# Designing a minibinder for Mobile mystery protein A

A tyrosine on a helix of the target, Mobile mystery protein A, offers its aromatic ring to a loop of the starting binder. From there the site runs across a target loop and along a helix of mixed charged and nonpolar side chains.

Target sequence: MVNKKQRLILEQVSRNLATFQQGAYTPFPSEGWVRTIRKAINMSLAQLARRLQKKPPTVNDFEKREQAGTITLQSLREIAEAMDMKLVYAIVPKSGTLDEMVNEKVALKAQEIVNRTSTTMALEDQENTKARLLDAFAEKKIELKNEMPKFLWD

Starting minibinder, 92 residues: MSLSDLSPEERRRLAEVLRRYIEEHVRRGLIPPEEADPARVFGRFTPDRTAYFLFKAFEPGQDFEKARRLARALAREGLGEAFAEVLEEYFQ

Structure prediction before any mutation:
């Protein structure tokens, strides 16, 4: 059965994420983005604190929490807006596209299933068995890609 | 287990698919050209992706579990350097 809705969602999300994929290769600055940007535009800690209606030590703590990865998304958004900026983020595959990640998982699972089945049928025939396995693998890949079953992620 | 367990033909096929991966992903704008260093690119591979590329280097119908075992071993030893060495062997 073809899961048309799931495939359409994957295709759309994969396209949207692709625009962020190069960002996975941009190094996170050691001081964090807030401090780096603030210094780049020559905004003082006190000036940013006033824009946030906070005290300078509080803003310094925000910058340190960004460096440590413990800052909330809400705080990052508020800081970005205080600097007349917009927080943009994404969660992307470590490499390649989302569709490629799914296709690779489908191929690996299809091979697992075909190998398990061939072991049960095994040792009856020689070259014909190899050809049948290739066909079964290709068919199983199509089946799993069309179905996109949750067990791909087990 | 290590990449030395691969036959020369398997190593050549692995190098080819790894080269094409970098070239295609740079061409498609998915990897910035200035970040296309093989060791860095391949260091981002997950064990599943590693197994997938090893499997593609094998003959069709070959030992899938061999690819998985090797992928896990490479993840412990520094995957990017190992794959980069294979690429250099055939394309530098």

All structures and binding effects here are computed, and would need experiments to confirm them. Each candidate is made from, and compared with, the current lead, meaning the best design so far.

## The binder's loops

Imagine a candidate that differs from the start only by Pro32Ser and Pro60Ser. Binder Pro32 rests against target Gln22 and Tyr25, and Pro60 against target Leu134. How would its affinity compare?

Result: Lower predicted affinity, so the starting design stays. No reliable bound arrangement emerges. Serine may cost these loops stiffness and nonpolar contact, though the two effects cannot be assigned to either substitution alone.

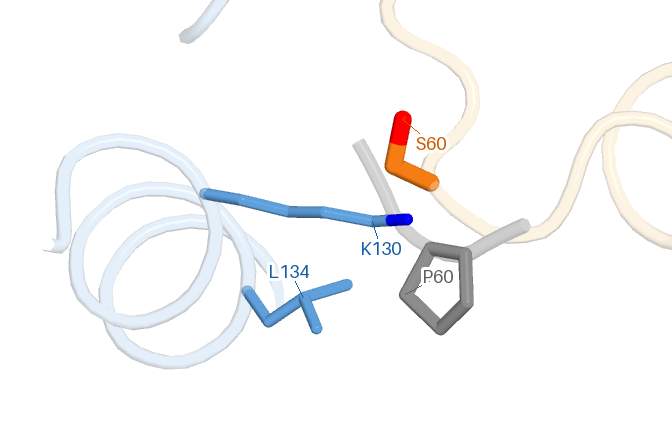
Pro60Ser near target Lys130 and Leu134, with the old side chain gray, the new one orange and target residues blue. The close-ups each come from a single predicted structure, whose polar contacts are dashed; the text follows the consensus of the predictions, so the two can differ.

Binder Leu30 lies against target Gln21 and Thr97. Is Leu30Val good or bad for binding?

Result: Neither, by prediction, and it is not adopted. Valine touches target Gly96 instead, so one small contact may make up for those lost.

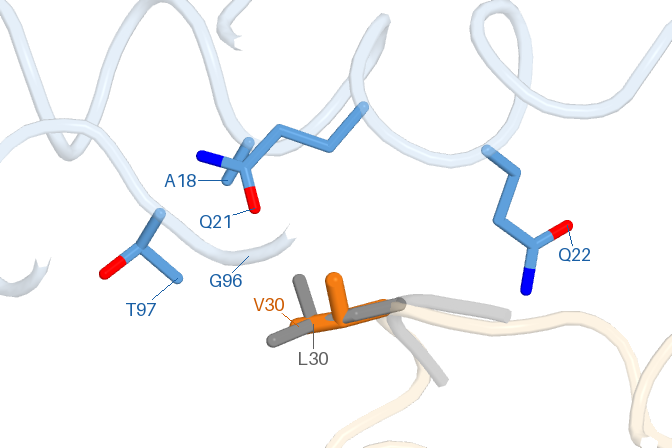
Leu30Val among target Ala18, Gln21, Gln22, Gly96 and Thr97.

Binder Phe45 leans on target Ser95, while Gly61 grazes target Leu134. After Phe45Tyr and Gly61Gln, how well does the candidate bind?

Result: Less well in the prediction, so both are dropped. Its placement on the target is uncertain, leaving no contacts to show whether the added hydroxyl or the loss of flexible glycine is responsible.

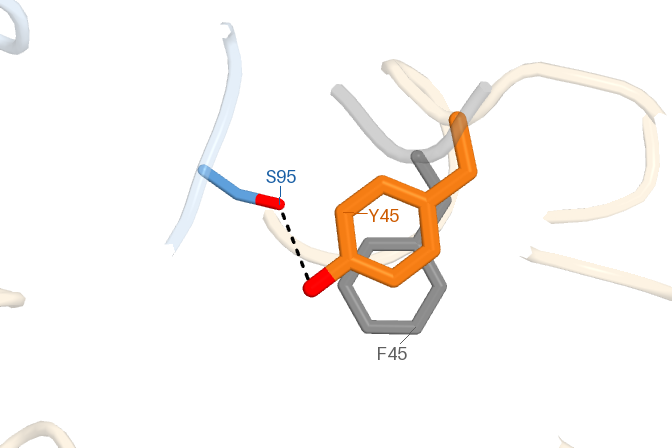
Phe45Tyr beside target Ser95.

Suppose a candidate carries Leu30Met and Arg68Gln. Binder Leu30 meets target Gln21 and Thr97, and Arg68, on helix 4, only brushes target Leu108 and Glu112. How would its affinity compare?

Result: Comparable computed affinity, and the current lead stands. Methionine keeps leucine's partners and adds target Gly96, while Gln68 skims target Leu108. Losses elsewhere, including the salt bridge from binder Arg28 to target Glu100, may offset any gain.

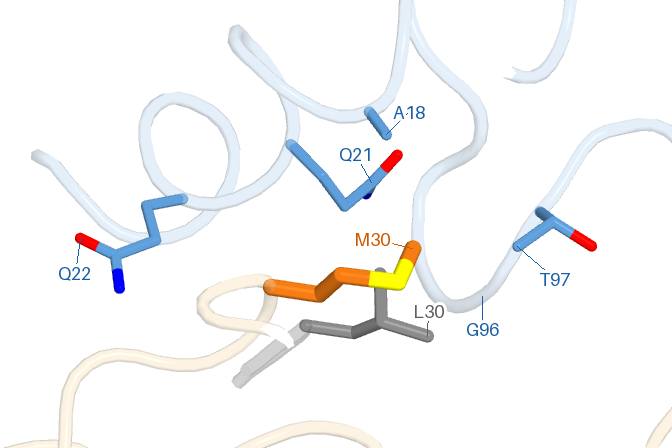
Leu30Met with target Ala18, Gln21, Gln22, Gly96 and Thr97.

## Helices 3 and 4 and nearby loops

On binder helix 4, Phe64 contacts target Gln111. Good or bad for binding: Phe64Leu?

Result: Good, by prediction, and this becomes the current lead. Leucine settles against target Leu108 and Glu112, and binder Tyr52 also reaches target Leu108. The smaller aliphatic side chain probably fits this helical surface better than a flat ring.

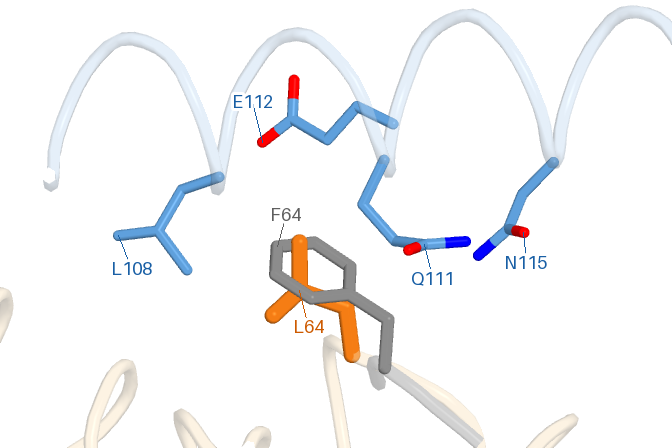
Phe64Leu facing target Leu108, Gln111, Glu112 and Asn115.

Binder Leu64 now touches target Leu108 and Glu112, and Pro32 still meets target Gln22 and Tyr25. How well does the design bind after Pro32Tyr and Leu64Ile?

Result: It is predicted to bind far less well, and neither is kept. No dependable complex is found. Tyrosine could crowd the loop, or isoleucine's branch near the backbone could fit the helix poorly.

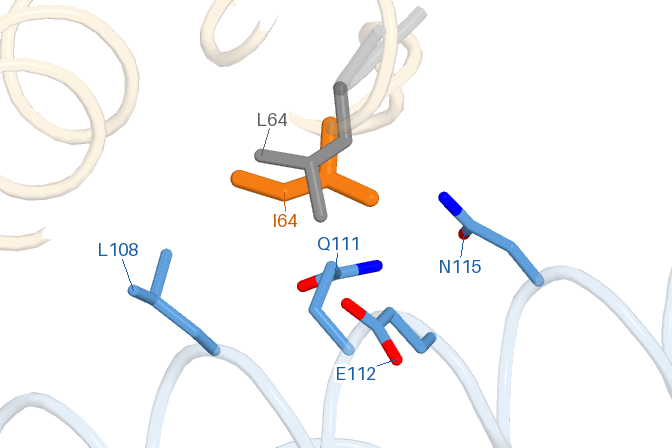
Leu64Ile facing target Leu108, Gln111, Glu112 and Asn115.

Imagine changing only Lys56Glu, at a position on binder helix 3 with no lasting target contact. How would affinity compare?

Result: Predicted affinity is roughly unchanged, and the current lead keeps lysine. Glutamate finds no steady partner either, which may explain why reversing the charge matters little despite some shifting contacts elsewhere.

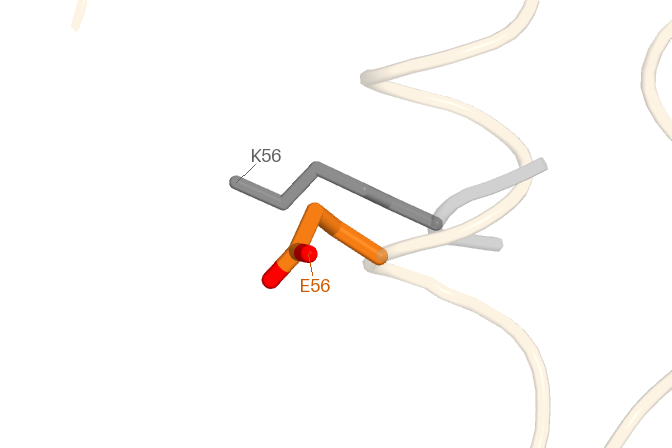
Lys56Glu, with no target residue near enough to draw.

Binder Arg49, on helix 3, lies against target Ser95 and Glu104, hydrogen-bonding to the serine's backbone and side chain and forming a salt bridge with the glutamate. Binder Gly61 has no steady partner. Are Arg49Lys and Gly61Val together good or bad?

Result: Good for predicted binding, and both join the current lead. Lysine keeps the packing and salt bridge without the hydrogen bonds, while valine makes no lasting contact. Binder Leu30 gains target Ala18, and binder Gln62 gains target Phe137, although binder Tyr52 leaves target Leu108. The binder may seat itself better overall, but neither substitution can take sole credit.

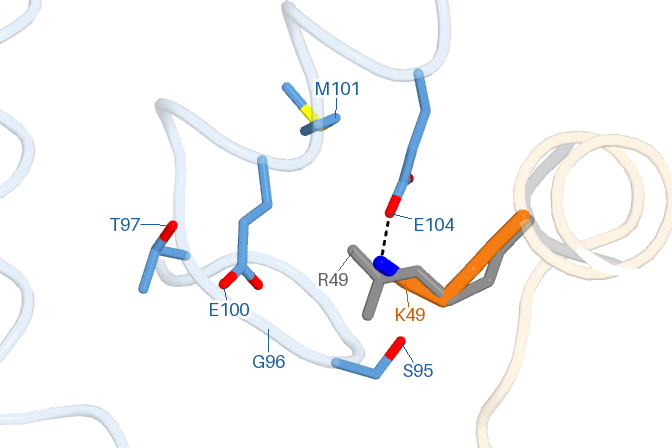
Arg49Lys near target Ser95, Glu100, Met101 and Glu104.

## Helices 1 and 3

Tyr21, on binder helix 1, hydrogen-bonds to the backbone of target Gly96. After Tyr21Val, how well does the candidate bind?

Result: Far less well, as computed, so tyrosine stays. The binder has no convincing placement. Valine is short and lacks a hydroxyl, suggesting that tyrosine's reach to the target backbone helps anchor the interface.

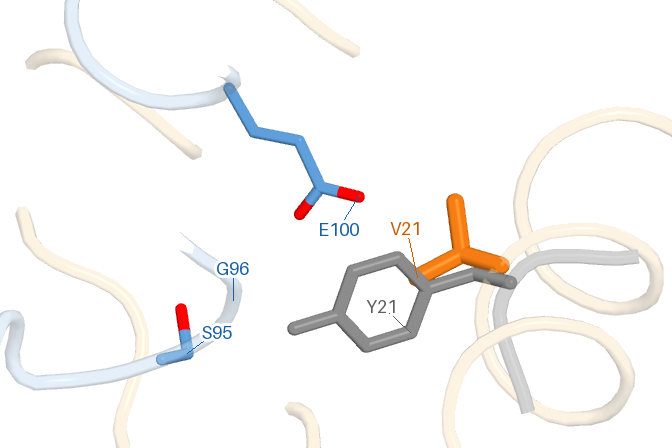
Tyr21Val near target Ser95, Gly96 and Glu100.

Picture Tyr21Gln combined with Tyr52Arg. Binder Tyr21 bonds to target Gly96, and Tyr52, on helix 3, covers target Glu104 and Ala107. How would affinity compare?

Result: Much lower predicted affinity, with no trustworthy complex, and both are discarded. Glutamine can hydrogen-bond but may fall short of the backbone, and arginine may cover the alanine poorly. Either could account for the loss.

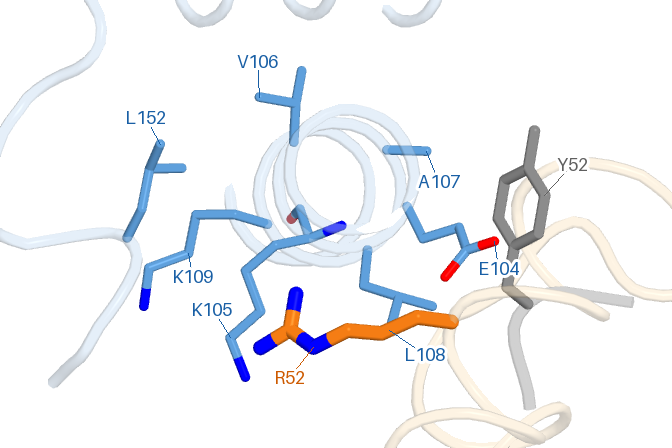
Tyr52Arg laid onto the earlier design's pose, near target Glu104, Lys105, Ala107 and Leu108.

Ala51, on binder helix 3, just reaches target Leu108. Good or bad for binding: Ala51Lys?

Result: Bad, by prediction, so alanine remains. Lysine does lie against target Leu108, but binder Phe45, Gln62 and Leu64 lose their respective contacts with target Ser95, Phe137 and Glu112. The long side chain may nudge the surfaces out of register.

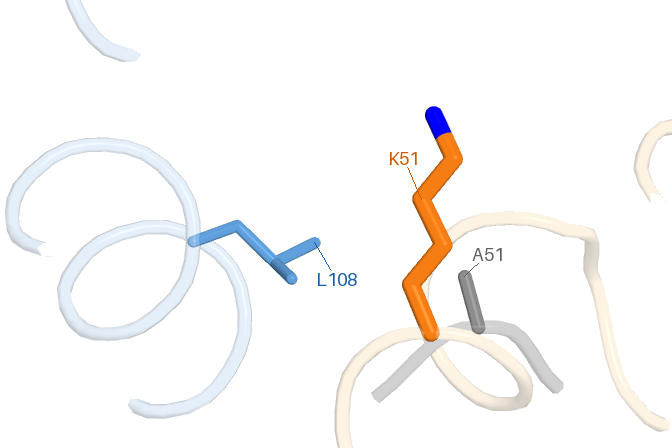
Ala51Lys beside target Leu108.

On the same helix, binder Asp48 forms a salt bridge with target Lys105 and touches target Leu108. How well does the design bind after Asp48Asn?

Result: Far weaker binding is predicted, and aspartate is retained. Asparagine only grazes those target residues. Since it is nearly the same size but neutral, the negative charge is probably what matters.

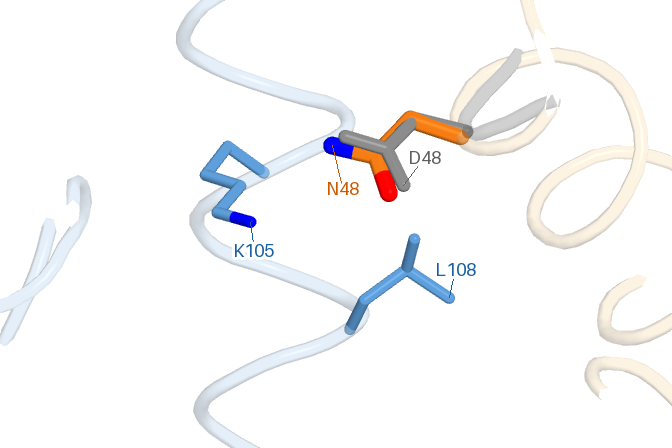
Asp48Asn with target Lys105 and Leu108.

## Around the target's Tyr25

Consider a candidate with Arg44Phe and Lys56Glu. Arg44, on binder helix 2, rests on target Tyr25 and hydrogen-bonds to the backbone of target Ala24, while binder Lys56 has no steady partner. How would its affinity compare?

Result: Higher predicted affinity, and both enter the current lead. Phenylalanine gives up the hydrogen bond but stays against target Tyr25, whose backbone now bonds to binder Arg40. Binder Glu56 makes no lasting contact. Because Lys56Glu alone was neutral in an earlier lead, ring-against-ring packing at position 44 is the likelier cause, though it is not tested alone.

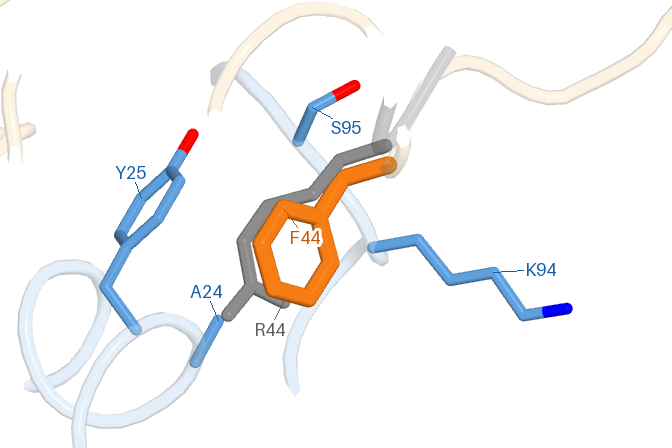
Arg44Phe among target Ala24, Tyr25, Lys94 and Ser95.

In the binder's loops, the Gly29 backbone hydrogen-bonds to target Gln22, and Val61 brushes target Leu133 and Leu134. Are Gly29His and Val61His good or bad for binding?

Result: Very bad in the prediction, and neither is carried forward. No clear binding position emerges. Glycine may permit a backbone turn that histidine resists, but the change at 61 could also contribute.

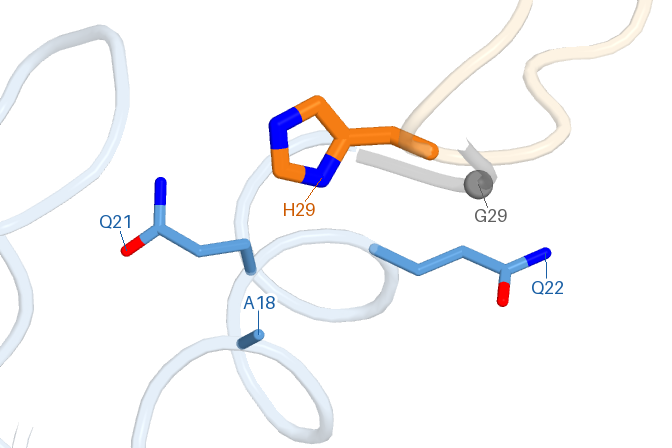
Gly29His near target Ala18, Gln21 and Gln22.

Binder Pro32 sits against target Gln22 and Tyr25, while Phe53, on helix 3, scarcely meets target Glu104. After Pro32Tyr and Phe53Gln, how well does the candidate bind?

Result: Far less well, as modelled, with no reliable placement, so the current lead holds. Every candidate replacing Pro32 has fared worse, hinting that proline shapes this loop, but each carried another substitution. Here, losing Phe53 might loosen the binder's own fold.

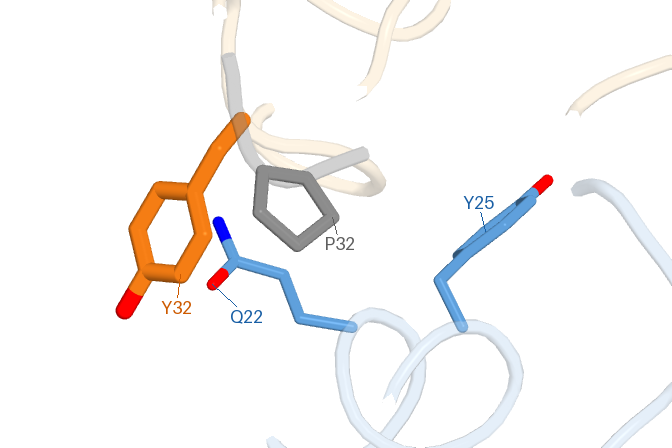
Pro32Tyr laid onto the earlier design's pose, beside target Gln22 and Tyr25.

## Along the target's charged helix

Imagine Asp48Trp alone, replacing the binder aspartate that pairs with target Lys105 and touches target Leu108. How would affinity compare?

Result: Much lower computed affinity, so it is set aside. Tryptophan spreads over target Met101, Glu104, Lys105 and Leu108 but cannot form the salt bridge, and binder Thr46 loses target Lys94. As with asparagine, the missing charge seems decisive, even with broader contact.

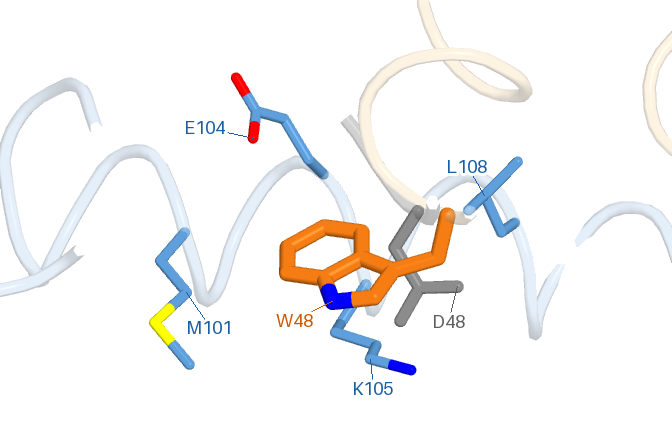
Asp48Trp with target Met101, Glu104, Lys105 and Leu108.

Binder loop residue Glu59 has no steady partner, and Leu64 now lies against target Gln111 and Glu112. Good or bad for binding: Glu59Asp with Leu64Phe?

Result: Bad, by prediction, and the current lead is unchanged. Aspartate gains a salt bridge to target Lys130, while phenylalanine keeps only target Gln111. The earlier single substitution at 64 favored leucine, so the returning ring probably outweighs any benefit from the new bridge.

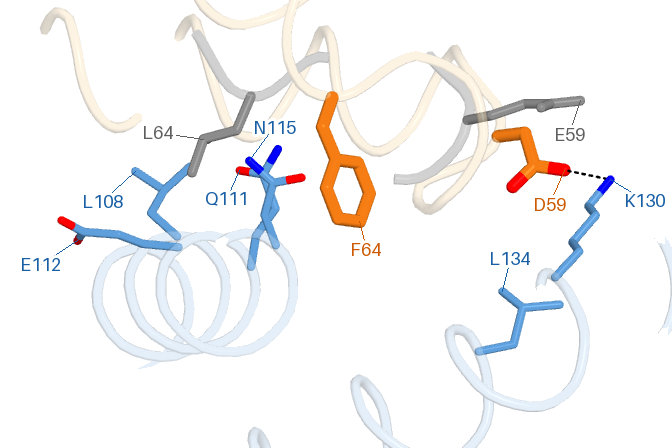
Leu64Phe and Glu59Asp with target Leu108, Gln111, Glu112, Asn115, Lys130 and Leu134.

Binder Lys49 touches target Ser95 and forms a salt bridge with target Glu104, which binder Phe53 lightly brushes. How well does the design bind after Lys49Asp and Phe53Ile?

Result: It is expected to bind far less well, and both are rejected. No credible complex is found. Aspartate would plausibly repel target Glu104, although the loss of the ring at 53 may share the blame.

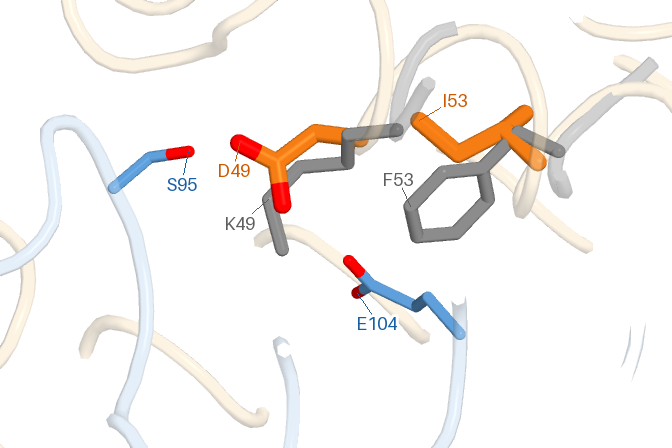
Lys49Asp and Phe53Ile laid onto the earlier design's pose, near target Ser95 and Glu104.

## The whole interface

The best design carries Arg44Phe, Arg49Lys, Lys56Glu, Gly61Val and Phe64Leu. It is predicted to bind far better than the start, and its interface is modelled with confidence.

Final sequence: MSLSDLSPEERRRLAEVLRRYIEEHVRRGLIPPEEADPARVFGFFTPDKTAYFLFEAFEPVQDLEKARRLARALAREGLGEAFAEVLEEYFQ

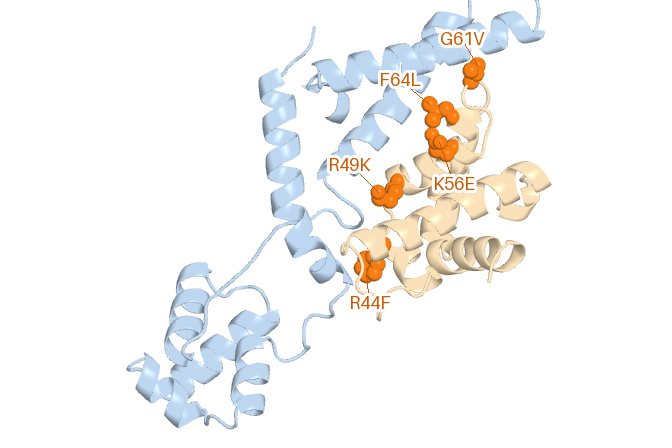
The final complex, with the target pale blue, the binder pale orange and side chains that differ from the start as orange spheres.

The predictions favor a binder that complements the charges on the target helix. Aspartate at binder position 48, facing target Lys105, has the clearest support. A positive side chain at 49, facing target Glu104, also appears favored, though that evidence comes from paired substitutions. Binder Tyr21 is another apparent anchor, reaching the backbone of target Gly96.

Around these anchors, the predictions favor well-fitted nonpolar side chains: leucine over phenylalanine at binder position 64, and small alanine over lysine at 51. With less certainty, they favor binder Phe44 against target Tyr25, binder Tyr52 over target Glu104 and Ala107, and keeping the binder's Gly29, Pro32, Phe53 and Pro60. Binder position 30 tolerates leucine, valine or methionine, and 56 accepts either charge.

The predictions argue against neutralizing binder Asp48, shortening Tyr21, putting an acid opposite target Glu104, or adding bulk at 48, 51 or 64 simply to cover more of the target.